# Reading a nanobody's interface with a WSC domain

A glutamate stood out in the site studied here, its negative charge facing both a leucine and a histidine in the starting nanobody's third binding loop, CDR3. It belonged to the target, the WSC domain of the WSC domain-containing protein ARB_07870 from Arthroderma benhamiae.

Target sequence: DYTFDGCYTDTPESRALTSAAFVKENMTIAACSSLCKGYQFFGLEYGTECYCGDTRSNSSMQAPKSECNQPCGGDSSETCGAGYRIAIYKDD

Starting nanobody: QLQLVESGGGLVQAGGSMRLSCAASRNVYFYWVGWHRQAPGKQRELVAKIFAQTTEYADSVKGRFTISRDNTKNTVYLQMNSLKVEDTAVYYCAAQELHSPDIYWGQGTQVTVSS

All structures and changes in binding were computed, not measured in the lab. Residues are numbered sequentially along each chain rather than by an antibody scheme. A script chose the substitutions, always in the binder, and each trial was built on and compared with the best design so far, the current lead.

That glutamate, Glu49, formed an acidic patch with the target's Glu45. The binder's CDR2 lay along the target strand running from Ser19 to Val23, while CDR1 reached from that strand to the target loop bearing Pro12, Glu13 and Arg15.

## The acidic patch and the neighbouring strand

In trial 1, the binder was altered by Y29F+Q53N+H99R, and its predicted grip on the target was greatly tightened. In CDR3, His99 had rested against the target's Glu45, Tyr46, Glu49, Gly83 and Tyr84, hydrogen bonding to Glu49. Arginine, longer and reliably positive, kept the Tyr46 contact and formed salt bridges with Glu45 and Glu49, despite the target's positive Arg15 nearby.

In CDR1, Phe29 settled against the target's Ala20, whereas Tyr29 had lacked a steady partner. In CDR2, Asn53 kept glutamine's contact with Ala20 and its hydrogen bond to the backbone of target Ala21, adding a bond between the backbones and contact with target Phe22. Some contacts elsewhere lapsed, including the hydrogen bond from binder Glu97 to target Tyr84. Charge pairing and a closer fit to the strand may both have helped, but no substitution was isolated. All three were carried forward.

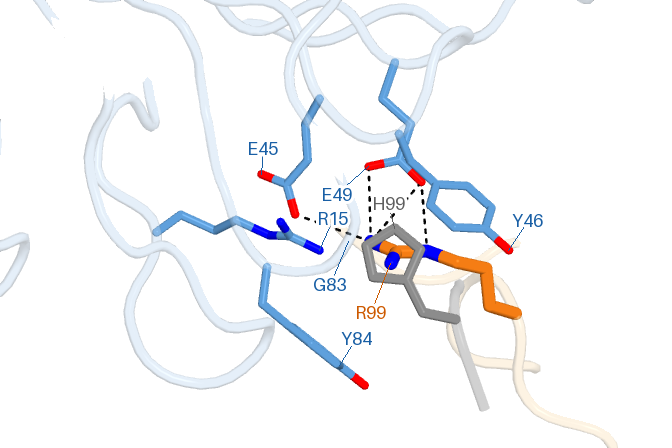
H99R, with the old side chain in gray, the new one in orange and target residues, including Glu45, Tyr46 and Glu49, in blue. Each close-up shows one of several predicted models, with close polar atoms joined by dashes; only those that persist from model to model count as bonds in the text.

In trial 2, F51I+A52K+L98W seemed to diminish predicted affinity sharply. The binder's Phe51, Ala52 and Leu98 had leaned on the target's Val23, Ala21 and Glu49, respectively. The variant could not be placed reliably, so its contacts were unknown. Lysine and tryptophan may have crowded their positions, or isoleucine may have covered Val23 less well than a ring did.

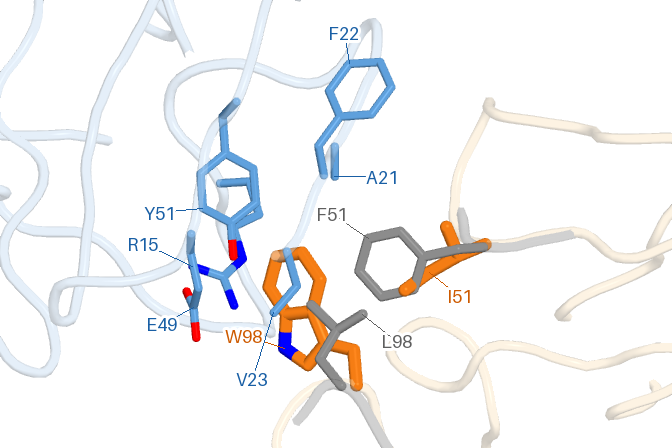
L98W and F51I near target Ala21, Val23 and Glu49, with the old binder laid onto the new pose.

## Where CDR3 and CDR2 met the target

In trial 3, it seemed that the E97Q variant would bind more strongly than the current lead, by a clear predicted margin. Glu97 in CDR3 had only grazed the target's Pro12, and glutamine sat properly against it. The side chains are similar in size, so a reasonable inference was that removing a negative charge eased the approach to the target's acidic Glu13. E97Q was kept.

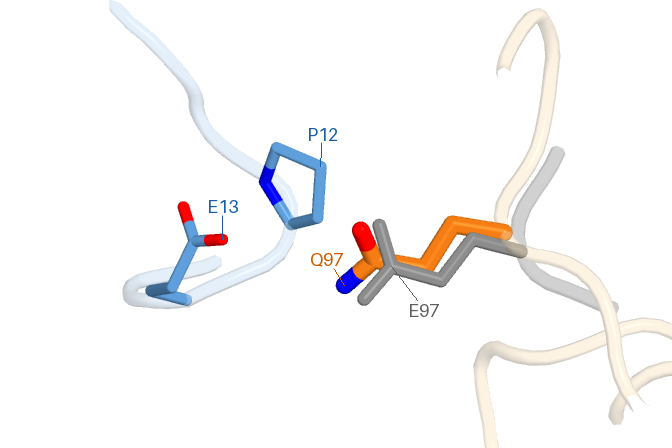
E97Q beside target Pro12 and Glu13.

After T54N+L98W+R99H in trial 4, the computed affinity was much lower. The binder's Thr54 had hydrogen bonded to the backbone of target Val23, while its Leu98 and Arg99 had engaged the acidic patch. No dependable arrangement emerged for the variant. Histidine is mostly uncharged at neutral pH and would replace arginine's salt bridges poorly, although the other substitutions could have shared the blame.

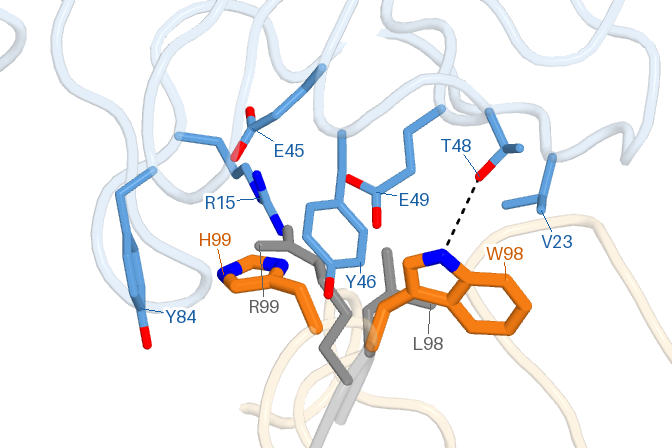
R99H and L98W with target residues including Glu45, Tyr46 and Glu49.

On the prediction for trial 5, N53Q+Q97M+D102E would make binding far weaker. The binder's Gln53 made the same strand contacts as asparagine, its Met97 lay against target Glu13 as well as Pro12, and its position 102, in CDR3, had no steady partner before or after. These contacts did not explain the loss.

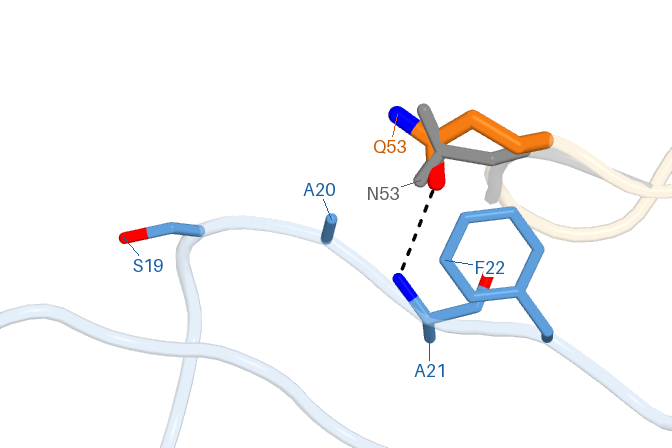
N53Q beside target Ser19, Ala20, Ala21 and Phe22.

## The CDR1 aromatics and the loops beside them

Trial 6 introduced F30R+L98K+R99Y, and the call on predicted binding was much worse. Phe30 in CDR1 had nestled among the target's Arg15, Thr18, Ala21 and Tyr51, where an arginine would bring like charges together. In CDR3, tyrosine removed the charge that had paired with target Glu45 and Glu49, and lysine replaced the leucine touching Glu49. That new positive charge did not rescue the combination, whose position on the target was uncertain.

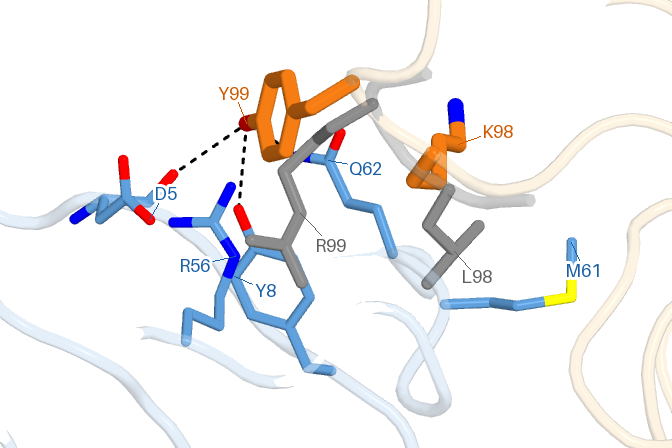
R99Y and L98K with target Asp5, Tyr8, Arg56, Met61 and Gln62, the old binder laid onto the new pose.

In trial 7, the binder was altered by W32F+N53W+R99K, and its modelled grip was greatly loosened. Trp32 in CDR1 had covered the target's Val23, while binder Asn53 and Arg99 had held the strand and the acidic patch. The new contacts could not be trusted. Lysine keeps the charge but lacks arginine's broad, flat hydrogen-bonding group, which may have mattered. So might the smaller ring at 32 or the bulk at 53.

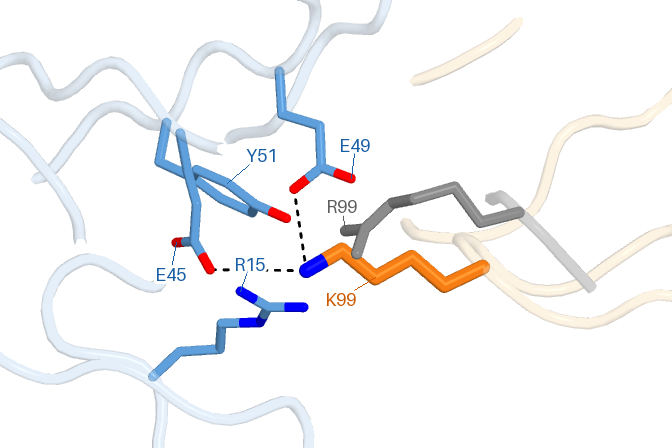
R99K with target Arg15, Glu45, Glu49 and Tyr51, the old binder laid onto the new pose.

In trial 8, F30E+A52H+R99D seemed to diminish expected affinity severely, and no reliable complex was found. Aspartate in place of the binder's Arg99 would face the target's glutamates with their own charge. The binder also traded the well-surrounded ring of Phe30 for an acid, and the small Ala52, beside target Ala21, for a ring. Any of these could have been costly.

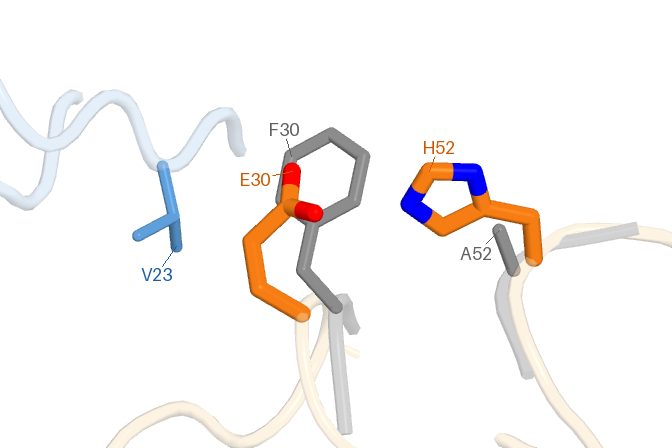
F30E and A52H with target Val23, the old binder laid onto the new pose.

In trial 9, the W32V+N53F+L98A variant was predicted to bind far less strongly than the current lead. Shrinking the binder's Trp32 and Leu98 removed surface that had met target Val23 and Glu49, and a phenylalanine side chain could not reproduce Asn53's hydrogen bond to target Ala21. These remained plausible reasons only, since the variant's placement was unresolved.

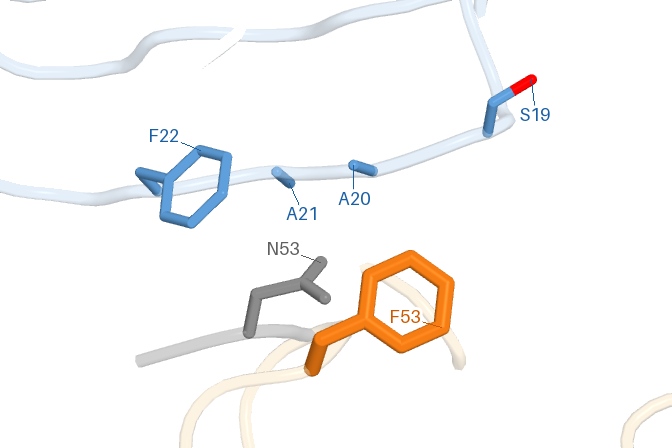
N53F alongside target Ser19, Ala20, Ala21 and Phe22.

After F30Q+Q97V+R99K in trial 10, predicted affinity was much lower, with no convincing bound arrangement. A flexible polar chain replaced the binder ring that had met target Ala21 and Tyr51, and a short, branched valine replaced the glutamine against target Pro12. Lysine again stood in for the binder's salt-bridging Arg99, but again in company, so its own cost was unknown.

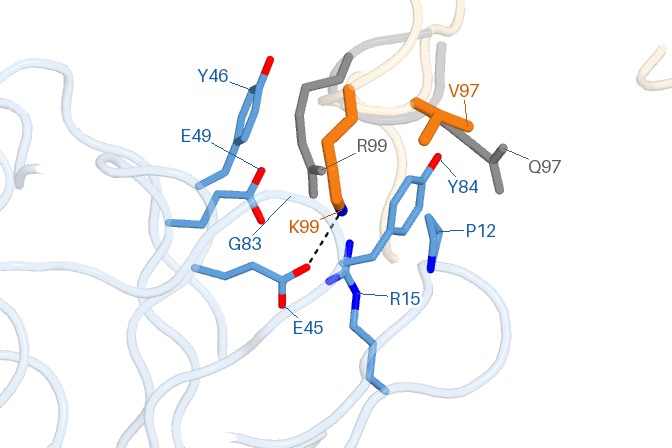
R99K and Q97V with target residues including Pro12, Glu45 and Glu49.

## The CDR3 arginine and the CDR2 turn

On the prediction for trial 11, R99G would make binding far weaker. Glycine removed the side chain that had bridged target Glu45 and Glu49 and rested on Tyr46, and the binder could no longer be positioned with confidence. Because this substitution came alone, the loss could be assigned to binder position 99. The missing salt bridges were a likely cause, though glycine may also have made the loop more flexible.

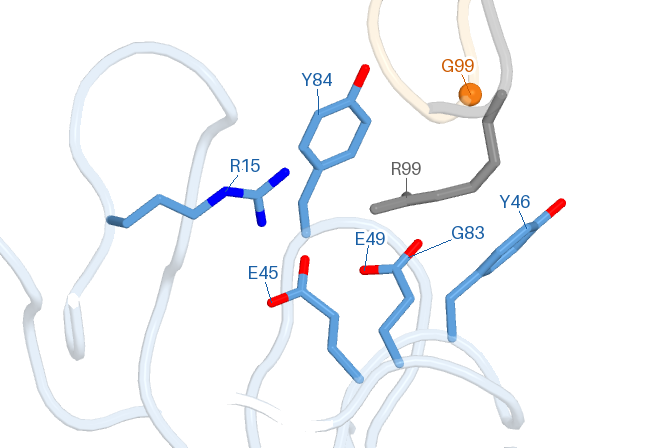
R99G with target residues including Glu45, Tyr46 and Glu49.

Trial 12 brought A52M+T54L+Q97Y, and the computed call was much worse. Larger side chains replaced the binder's Ala52 and Gln97, which had touched target Ala21 and Pro12, and leucine lacked the hydroxyl with which binder Thr54 had bonded to the backbone of target Val23. Crowding or the missing bond may have been responsible, but the structure was too uncertain to tell.

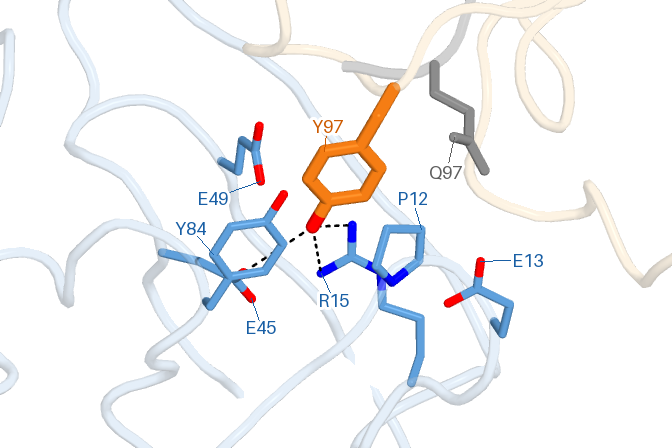
Q97Y with target residues including Pro12, Glu13 and Tyr84.

In trial 13, the binder was altered by A52G+T55I+Q96K, and its predicted grip was tightened. Its Gly52 only brushed target Ala21, where alanine had made fuller contact. Neither position 55 in CDR2 nor position 96 in CDR3 touched the target steadily, before or after, but binder Leu98 gained contact with target Val23. The loops may have settled differently, although the contacts offered no clear explanation. All three substitutions were carried forward.

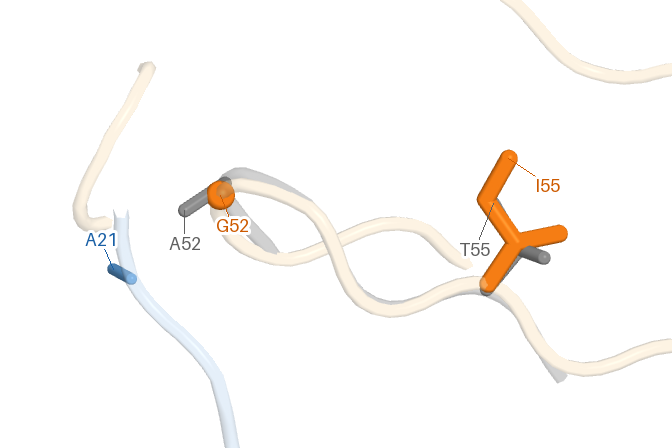
A52G and T55I, shown with target Ala21.

## The Pro12 loop and the strand backbone

In trial 14, Q97R seemed to leave predicted affinity about as it was. The binder's Gln97 by now only skimmed target Pro12 and Glu13, whereas arginine lay against both and formed a salt bridge with Glu13. Such a bridge can gain little once the charges have shed water and a long side chain has been immobilized, which may have been the case here. The current lead kept glutamine.

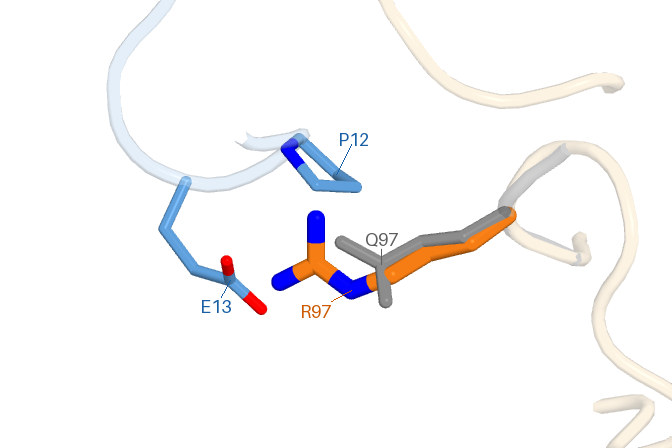
Q97R beside target Pro12 and Glu13.

In trial 15, the N53V variant was predicted to bind far less strongly than the current lead. Valine preserved the bond between its own backbone and that of target Ala21, and still touched target Phe22. However, the side-chain hydrogen bond to Ala21 was gone, and both this residue and binder Phe29 lost contact with target Ala20. A new hydrogen bond from binder Gln97 to target Glu13 did not compensate. Asparagine probably offered fit as well as hydrogen bonding, since glutamine had kept the same bonds in the poorly faring combination of trial 5.

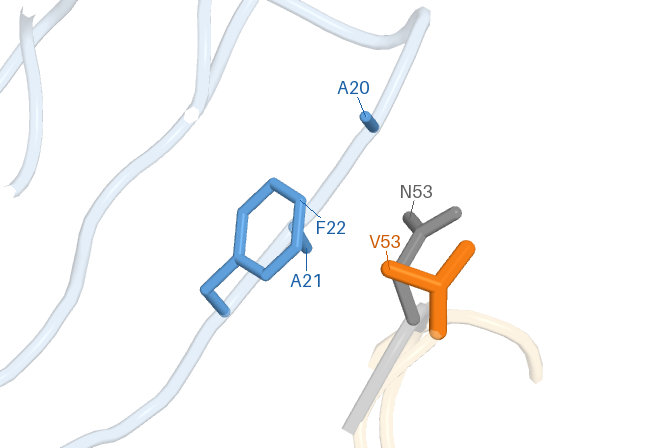
N53V beside target Ala20, Ala21 and Phe22.

## The whole interface

The best design came from trial 13. It carried Y29F+A52G+Q53N+T55I+Q96K+E97Q+H99R, had a confidently modelled interface and was predicted to bind far better than the starting nanobody.

Final design: QLQLVESGGGLVQAGGSMRLSCAASRNVFFYWVGWHRQAPGKQRELVAKIFGNTIEYADSVKGRFTISRDNTKNTVYLQMNSLKVEDTAVYYCAAKQLRSPDIYWGQGTQVTVSS

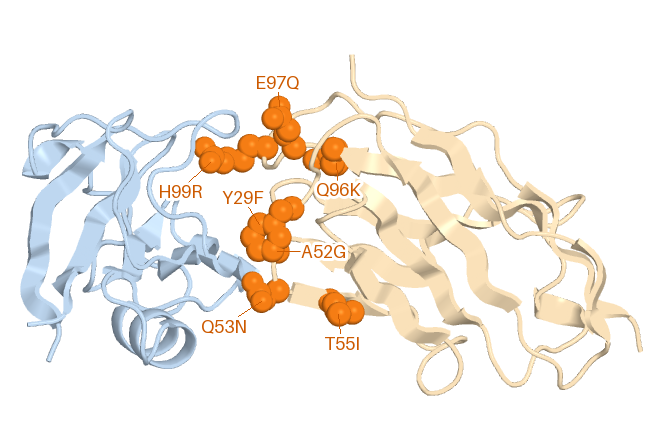
The final complex, with the target in pale blue, the binder in pale orange and side chains that differ from the start as orange spheres.

The predictions favored a binder anchored at positions 99 and 53, where single substitutions gave the firmest evidence. Arginine at 99 paired with the target's Glu45 and Glu49, while a compact, polar asparagine at 53 bonded to the backbone of target Ala21. At binder position 97, neutral glutamine was favored over glutamate, and a positive charge added no clear benefit.

With less certainty, because they were only changed in groups, the predictions favored aromatic side chains at binder positions 29, 30, 32 and 51 over the target strand and its surroundings, a small residue at 52, threonine's hydroxyl at 54 and leucine at 98. They argued against removing or reversing the charge at 99, putting a hydrophobic side chain at 53, replacing the ring at 30 with a polar group, or adding bulk at 52 or 98.